# Reading a nanobody interface on a DUF7344 domain, mutation by mutation

## The target and its site

The target is a DUF7344 domain-containing protein from Halalkalicoccus, a salt-loving archaeon; the chain shown may be one domain of a longer protein.

Target sequence: MNTRTVPSGLSLDTVFRVLSERRKRHVLYALRGAEGNAMTVKQLARRVRELEGSGMDENALKRIAEDLRERHIPELVATDAVEYDERSETARYHSVPSLEEWLEHAEYKELGRVVS

The binder is a nanobody, a single antibody domain that reaches its target mostly through three loops, CDR1, CDR2 and CDR3.

Starting binder sequence: QVQLVESGGGSVQAGGSLRLSCAASGNILSFIRVGWFRQAPGKEREGVAALNTKNGITYYADSVKGRFTVSLDNAKNTVYLQMNSLKPEDTALYYCAARSKGSLGFWDHEEAYDYWGQGTQVTVSA

Structure prediction before any mutation:
């Protein structure tokens, strides 16, 4: 009997591709630390600005939000580690074991935070 | 056209197990996500579990995590929901739902799915 199950989780190549990009890491840190693992794009852009130290320029906030909508969120959704609801413009992190372990380590090394 | 048919419902004592099946009239892999929902009497329909067909990533409601398992058997063109350690509060009409294309939305939201089965009753006695 040779029953195959669909593999669960992300390939290691996908995990490293996601984690190699600073903005995607920041998005994942922000969502993972949020209540319900979810933020609107506007909330997310503000948190990313804080993590990246981009200053209080309103144009920086708009550029981050645009980049999130057009690139980072769609790419993270394609990995299924993030879900996105277009109507509410809300992104939600989905904890995938294969990504979660690496993400937790990356956050510790990059920000010095212990994830709870 | 596209049809989803649930089966495997029934009555069971608390602590028991059931396996629900969702069979599709077309190729199950043509969907990008298959989900399970349930509706208890007097309550809104809620998401229970879902599976993304391309990479096998699964989603579970907190109330069923660790007890229920969603899986895909491509050879049988069927998605299963294995329900273990059943509780009386799991009593509900269970629906299979599928998304064929486009953006996925939230796995536990009804509007993220295009096709729905008729439902199969699960009853768990104390």
């Amino acid at each position: 009997m040779n029953t195959r199950t669909v593999p669960s989780g992300l390939s290691l190549d996908t995990v490293f591709r996601v984690l190699s990009e600073r903005r995607k890491r920041h998005v994942l840190y922000a969502l993972r630390g949020a209540e319900g693992n979810a933020m609107t794009v506007k909330q997310l852009a503000r948190r990313v600005r804080e993590l990246e130290g981009s200053g209080m320029d309103e144009n920086a906030l708009k550029r981050i939000a645009e980049d999130l909508r057009e690139r980072h969120i769609p790419e993270l959704v394609a990995t299924d580690a993030v879900e996105y609801d277009e109507r509410s413009e809300t992104a939600r992190y989905h904890s995938v074991p294969s990504l979660e372990e690496w993400l937790e380590h990356a956050e510790y090394k990059e920000l010095g935070r212990v994830v709870s | 056209q596209v049809q989803l048919v649930e089966s495997g419902g029934g009555s069971v004592q608390a602590g028991g197990s059931l396996r629900l099946s969702c069979a599709a009239s077309g190729n199950i892999l043509s969907f990008i996500r298959v989900g399970w929902f349930r509706q208890a009497p007097g309550k809104e329909r809620e998401g229970v579990a879902a599976l993304n067909t391309k990479n096998g990533i699964t989603y579970y409601a907190d109330s069923v995590k660790g007890r229920f398992t969603v899986s895909l058997d491509n050879a049988k063109n069927t998605v299963y929901l294995q329900m273990n350690s059943l509780k009386p509060e799991d009593t509900a009409l269970y629906y299979c739902a599928a998304r064929s294309k486009g953006s996925l939305g939230f796995w536990d939201h009804e509007e993220a799915y295009d096709y729905w089965g008729q439902g199969t009753q699960v009853t768990v006695s104390a």

Both chains are numbered sequentially from their first residue. Structures and outcomes alike are computed, not measured: each effect described here reflects how a structure prediction model scores the interface.

The site on the target combines an N-terminal loop (Arg4 to Leu10), the end of a helix with Asp80 just beyond it, and two strands carrying Glu83, Tyr84, Asp85, Thr90 and Arg92. His94 and Val96 lie on the loop that follows. It is a mixed surface, with acids and arginines beside small greasy patches.

In the starting model, CDR2 covers the loop side. Binder Asn52 and Asn55 hydrogen-bond to target Asp80, and binder Ile57 sits against target Gly9, Leu10, Asp80 and Val96. CDR3 covers the strands: binder Phe106 lies across Glu83, Tyr84, Asp85, Thr90 and Arg92, and binder Asp108 forms a salt bridge with Arg92. From CDR1, binder Arg33 pairs with target Glu83. Each round below changes the best design so far, called the template.

## CDR2 over Asp80, CDR3 over the strands

Round 1 brings two CDR2 mutations, N55M and I57Y. The pair comes out behind in the prediction, so the template stays. Asn55 had a hydrogen bond to target Asp80; Met55 has none and only grazes Ala78. Tyr57 still rests on target Leu10 and Asp80 but loses Gly9 and Val96, and the whole pose shifts. A likely factor is that methionine's nonpolar side chain cannot replace asparagine's polar contact with an acid.

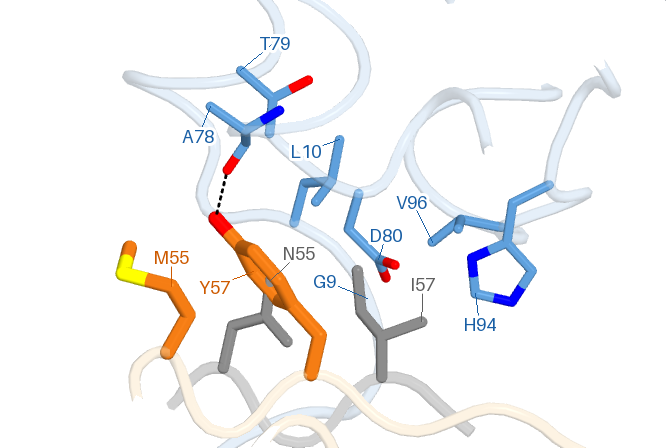
N55M and I57Y near target Leu10, Ala78, Asp80 and Val96, with the old side chains in gray, the new ones in orange and the target's residues in blue. Here and below, any dashes link polar atoms that lie close in one sampled model; a bond that most other predictions lack is treated as absent in the text.

Round 2 combines N55D in CDR2 with G105K in CDR3. A large predicted loss follows, and the template is kept. The model no longer settles on a reliable placement, so there are no new contacts to read. Before the change, Asn55 bonded to target Asp80, and Gly105 lay close to target Glu83 and Tyr84. Aspartate at 55 would put one negative charge beside another, which may contribute; the lysine's share cannot be separated.

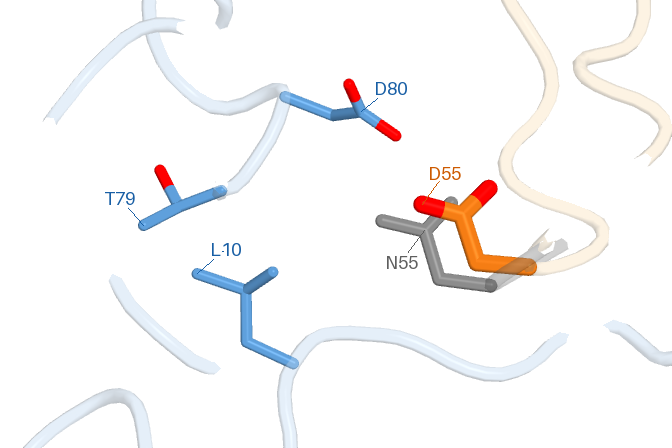
N55D beside target Leu10, Thr79 and Asp80.

Round 3 carries K54R, F106I and D108K. Together they are predicted to destabilize the complex severely, and the template stands. Binder Lys54 had no steady contact to lose. Phe106 was the broad aromatic contact on the strands, and Asp108 held target Arg92 by a salt bridge. Lysine at 108 would face that arginine with the same charge, a plausible source of trouble, though the pose is too uncertain to confirm it.

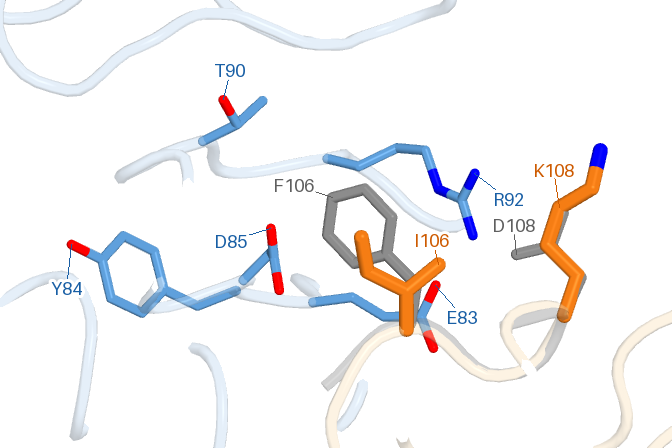
F106I and D108K laid onto the earlier pose, near target Glu83, Tyr84, Asp85, Thr90 and Arg92.

Round 4 returns to position 108 with D108N, joined by E111V, also in CDR3. This scores below the template, which carries on unchanged. Asn108 still hydrogen-bonds to target Arg92, but the salt bridge is gone. Val111 packs against target Arg87, where Glu111 had made only slight contact. Both mutations remove a negative charge near an arginine, which probably weakens the attraction, even though some contact remains.

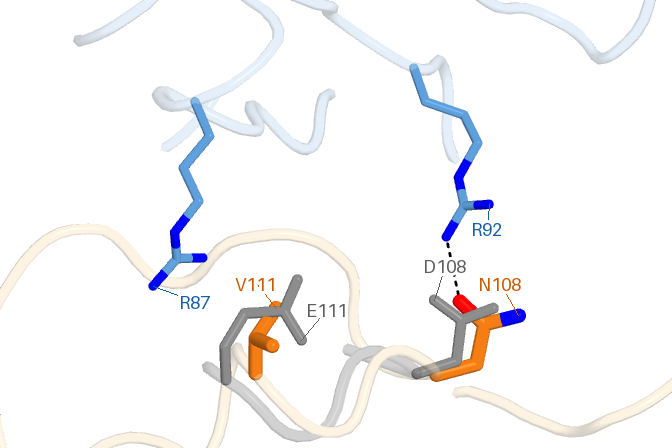
D108N and E111V beside target Arg87 and Arg92.

Round 5 makes four changes: N52E, G56D and Y59E in CDR2, and F106M in CDR3. The set scores far below the template, which is retained, and the model finds no dependable placement for it. The template had Asn52 bonded to target Asp80, Gly56 near Val6, Pro7 and Ser8, Tyr59 against His94, and Phe106 across the strands. Three new acids on a loop facing Asp80 and Glu83 suggest charge repulsion, but no single mutation can be blamed.

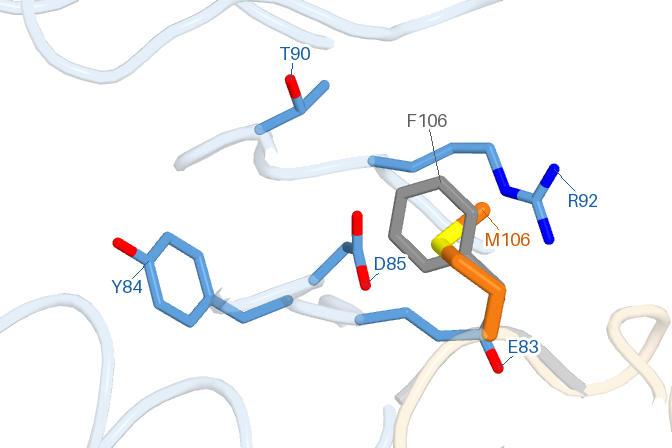
F106M laid onto the earlier pose, near target Glu83, Tyr84, Asp85, Thr90 and Arg92.

## CDR1 position 33 and its neighbor Tyr59

Round 6 pairs R33K in CDR1 with H109N in CDR3. It comes out ahead in the prediction and becomes the new template. Position 109 has no steady target contact before or after. At 33 the positive charge is kept, but its partner changes: Arg33 paired with target Glu83, while Lys33 pairs with Asp80. Binder Tyr59 now hydrogen-bonds to Asp80 too, and the backbones of binder Gly105 and target Tyr84 bond to each other. The visible changes make position 33 the likelier source of the gain.

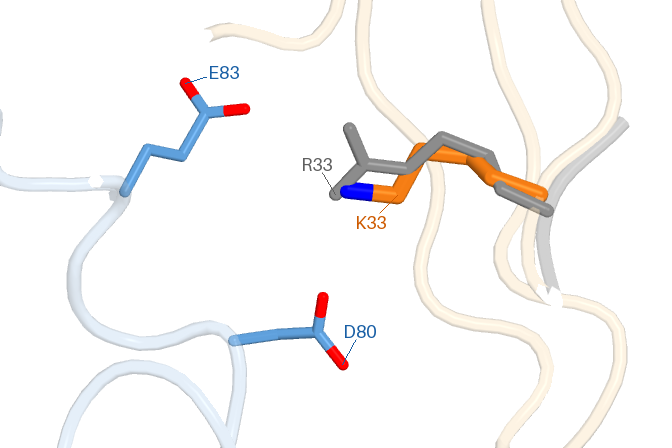
R33K between target Asp80 and Glu83.

Round 7 applies K33R, I57Q, Y59H and W107Y. The predicted loss is large, and the template does not change. Arg33 goes back to target Glu83. Gln57 reaches the backbone of Ala78 but gives up Gly9, Leu10 and Val96. His59 bonds to Asp80 and His94, and Tyr107 repeats the tryptophan's contacts with Glu83. The pose shifts, and binder Asn52 and Thr58 lose their hydrogen bonds. Swapping greasy isoleucine for polar glutamine may be part of the cost.

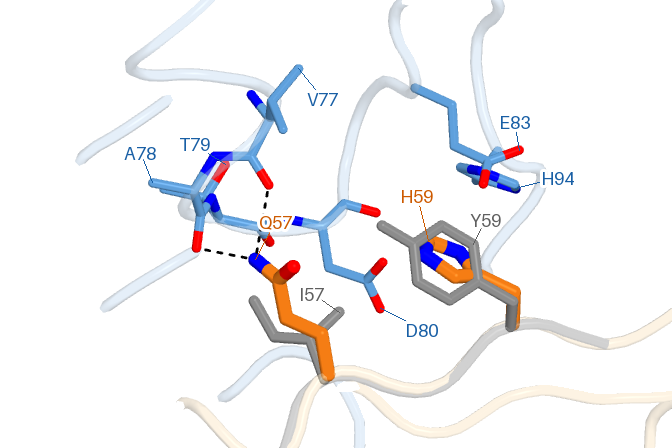
I57Q and Y59H in the new pose, with the old binder laid on it, near target Val77, Ala78, Thr79, Asp80, Glu83 and His94.

Round 8 introduces N55D, G56S, Y59D and F106G. The combination is predicted to be very harmful, so the template remains, and again the pose cannot be trusted. At stake were the bonds of Asn55 and Tyr59 to target Asp80, and the broad contact of Phe106 with the strands. Glycine has no side chain to fill the phenylalanine's place, and two new aspartates would sit near target acids; either could matter.

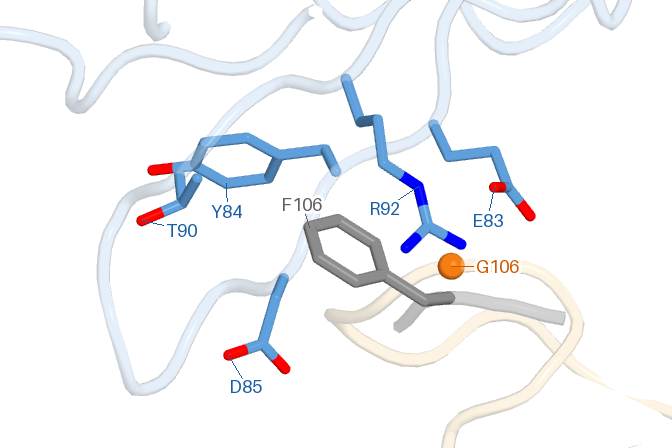
F106G laid onto the earlier pose, near target Glu83, Tyr84, Asp85, Thr90 and Arg92.

Round 9 tests K33R together with L104M in CDR3. It falls behind the template in the prediction, and the template holds. Arg33 once more pairs with target Glu83 instead of Asp80. Met104 only grazes Asp80, where Leu104 had lightly touched Tyr84 and Glu86. Several CDR2 contacts thin out: Asn52 on Asp80, Ile57 on Leu10, Tyr59 on Glu83. The longer arginine may seat the loops less well, but L104M changed alongside it.

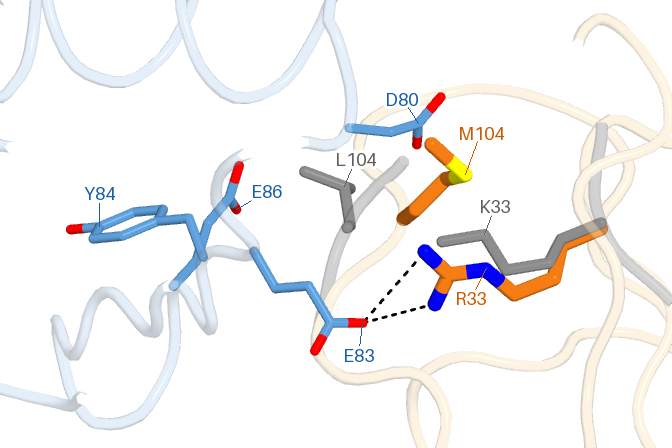
K33R and L104M near target Asp80, Glu83, Tyr84 and Glu86.

Round 10 changes two neighbors in CDR2, T58H and Y59N. The pair is predicted to destabilize the complex strongly, and the template is unchanged. Thr58 had used its backbone to hydrogen-bond to target His94, while Tyr59 bonded to Asp80 and lay against Glu83 and His94. The variant's pose is unreliable. Asparagine is polar but lacks tyrosine's ring, so lost packing is a reasonable suspicion.

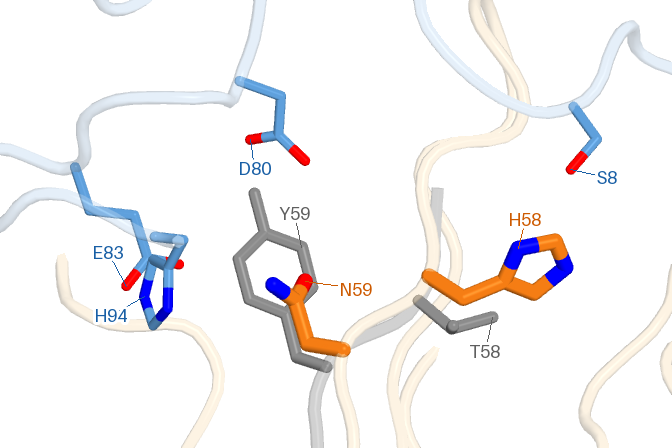
T58H and Y59N near target Ser8, Asp80, Glu83 and His94.

Round 11 places Y59D in CDR2 and N109T in CDR3. The outcome is a large predicted loss, with the template kept. Position 109 still makes no steady target contact, which points to position 59. Asp59 keeps a hydrogen bond to target His94 but loses the one to Asp80, and it now lies close to Glu83, an acid like itself. That repulsion is a fair explanation. Thr58's backbone bond to His94 also disappears, despite small gains at binder Asn55 and Leu72.

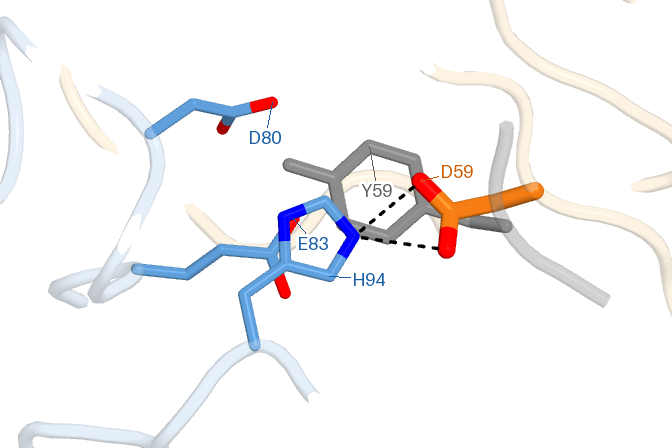
Y59D near target Asp80, Glu83 and His94.

## The outer edge of CDR3

Round 12 combines K54S in CDR2 with L104M and E111D in CDR3. It is predicted to be helpful, and the template now includes all three. Ser54 makes slight contact with target Val6, and Asp111 stays near Arg87 much as Glu111 did. The clearest difference is Met104, which settles against Pro74, Val77 and Tyr84. Added nonpolar packing there may account for the gain, though the other two mutations cannot be excluded.

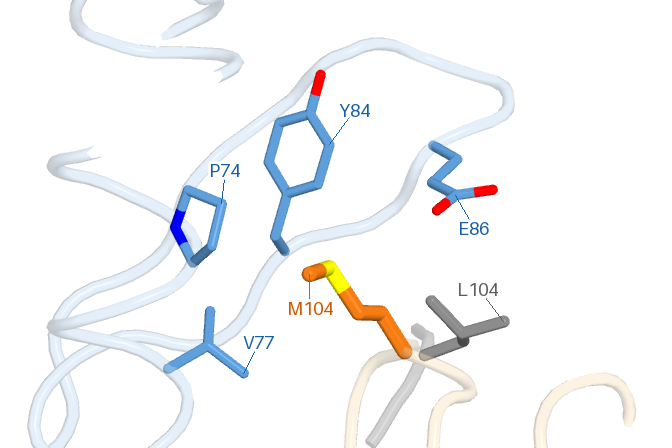
L104M near target Pro74, Val77, Tyr84 and Glu86.

Round 13 carries S54G, N55R, I57D and F106I. These score far below the template, which is left as it is, and the predicted placement is not reliable. In the template, Asn55 bonds to target Asp80, Ile57 fills the greasy patch by Leu10 and Val96, and Phe106 spans the strands. Aspartate at 57 would bring a charge into that patch and close to Asp80, a probable penalty, but four changes arrive at once.

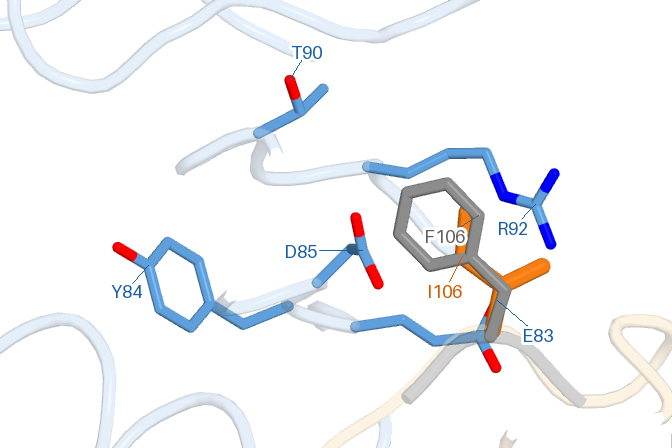
F106I laid onto the earlier pose, near target Glu83, Tyr84, Asp85, Thr90 and Arg92.

Round 14 stays in CDR2 with N52G, T53I and I57L. Another large predicted loss results, and the template persists. Leu57 keeps all of isoleucine's target contacts and adds His94, so its own contacts do not show a fault. Gly52, by contrast, has no side chain with which to hold target Asp80, and Tyr59 loses its contacts with Asp80 and Glu83. The lost polar contacts with Asp80 are the likeliest reason.

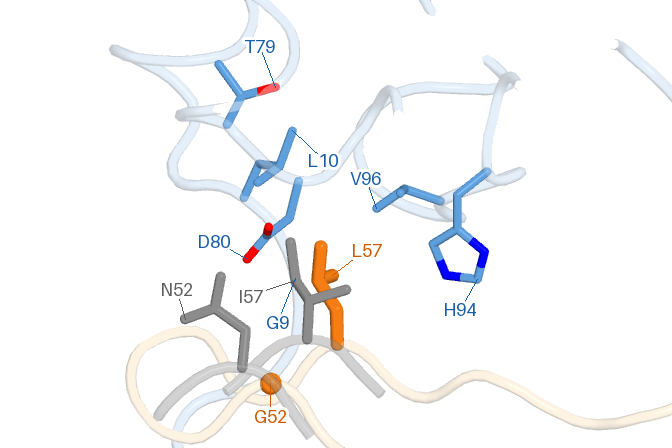
N52G and I57L near target Gly9, Leu10, Thr79, Asp80, His94 and Val96.

Round 15 puts Y59D beside G105F. The prediction drops sharply, and the template is not replaced. No trustworthy pose emerges. Tyr59 had bonded to target Asp80 and packed on Asp80, Glu83 and His94; aspartate brings negative charge to that acidic corner, which probably hurts. Gly105 had shared a backbone-to-backbone hydrogen bond with target Tyr84, and what the bulky phenylalanine does there cannot be read separately.

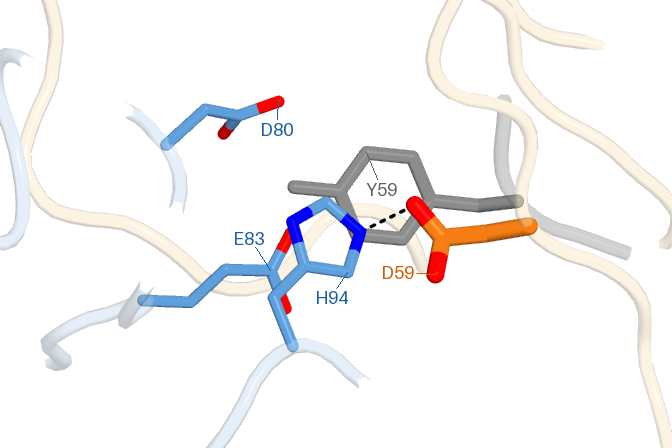
Y59D near target Asp80, Glu83 and His94.

## The Arg92 salt bridge and the base of CDR2

Round 16 gathers I32S in CDR1, T53P in CDR2, and S100D and D108E in CDR3. The set comes out ahead in the prediction and is the new template. Glu108 keeps the salt bridge with target Arg92, although it also sits near the like-charged Glu83. Positions 32 and 100 have no steady target contact, and Pro53 touches Val6 as lightly as Thr53 did. Met104 even loses Val77. The contacts therefore do not explain the gain.

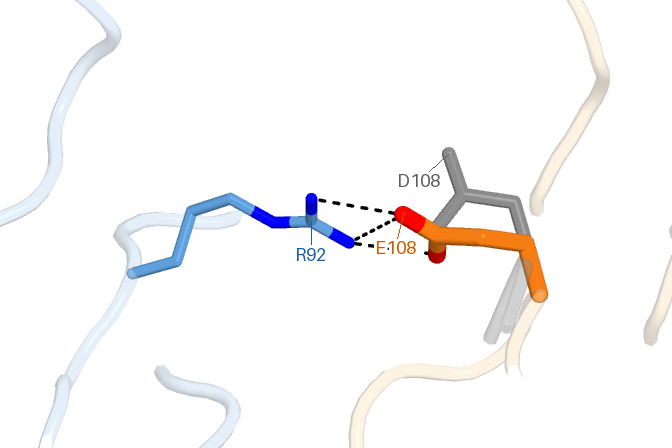
D108E beside target Arg92.

Round 17 changes P53L, I57L and T58I in CDR2, and F106L in CDR3. Together they are predicted to be severely harmful, and the template stays put. Leu106 still packs on the strands but no longer on target Thr90. Leu57 now touches only His94, Ile58 loses the backbone bond to His94, and Asn52 lets go of Asp80. Lys33 swings from Asp80 to Glu83. Leucine lacks the aromatic ring of Phe106, one possible factor amid a wider loosening of CDR2.

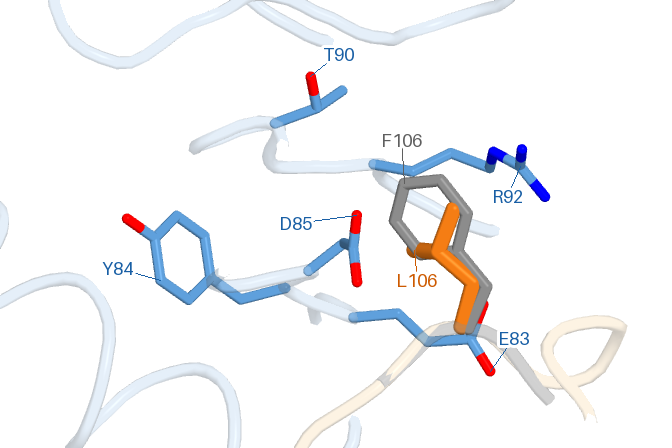
F106L near target Glu83, Tyr84, Asp85, Thr90 and Arg92.

Round 18 joins L29I in CDR1 with N52S in CDR2. The pair is predicted to be harmless, scoring about level with the template, which is kept. Ile29 lightly touches target Val6. Ser52 is smaller and packs less, yet still hydrogen-bonds to Asp80, which may be why so little changes.

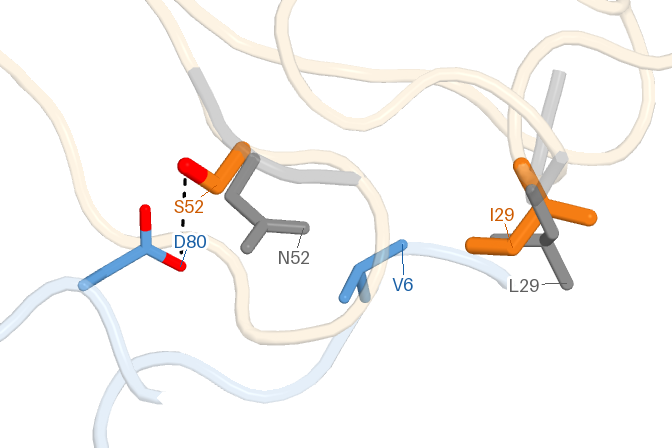
L29I and N52S near target Val6 and Asp80.

The best design overall is therefore the one that emerged from round 16, predicted to score far above the starting binder.

Final binder sequence: QVQLVESGGGSVQAGGSLRLSCAASGNILSFSKVGWFRQAPGKEREGVAALNPSNGITYYADSVKGRFTVSLDNAKNTVYLQMNSLKPEDTALYYCAARDKGSMGFWENEDAYDYWGQGTQVTVSA

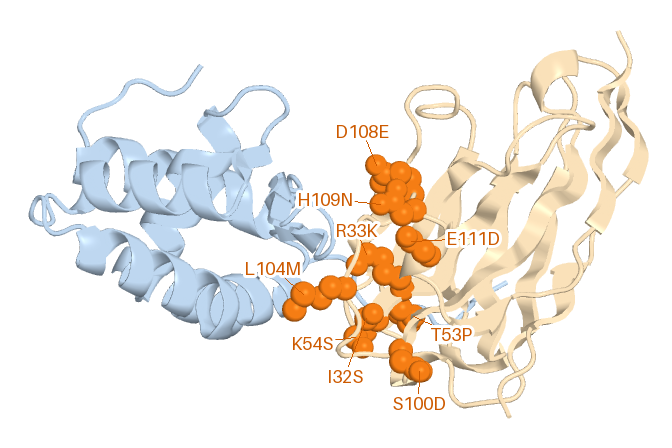
The whole final complex, target in pale blue and binder in pale orange, with side chains that differ from the start shown as orange spheres.

## What this target wants from a binder

The predictions favor a binder that meets Asp80 with a positive charge and polar groups. Lysine at binder position 33 is favored over arginine, which appears only in sets that fall behind once lysine is in place. At 52, asparagine and serine both serve, while glycine and glutamate appear in losing sets. Asparagine at 55 is the safest choice seen: methionine, aspartate and arginine all came with losses, though never alone.

Tyrosine at 59 has the firmest support. Aspartate lost heavily even when its only companion was a position without target contact, and glutamate, histidine and asparagine also sat in losing sets. Beside it, isoleucine at 57 suits the greasy patch near Leu10 and Val96, and Thr58 offers a backbone bond to His94; every replacement at either position came in a losing combination.

Over the strands, the predictions favor phenylalanine at 106, since isoleucine, methionine, leucine and glycine all accompanied large losses, always with other changes. Position 108 calls for an acid to pair with Arg92, and either aspartate or glutamate does so. An acid at 111 also looks suitable, and in the final model Asp111 forms a salt bridge with Arg87. Glycine at 105 is best left alone, and methionine at 104 is promising but unproven by itself.

Above all, the predictions advise against adding negative charge near Asp80 and Glu83, putting positive charge opposite Arg92, or trimming the aromatic contacts at 59 and 106.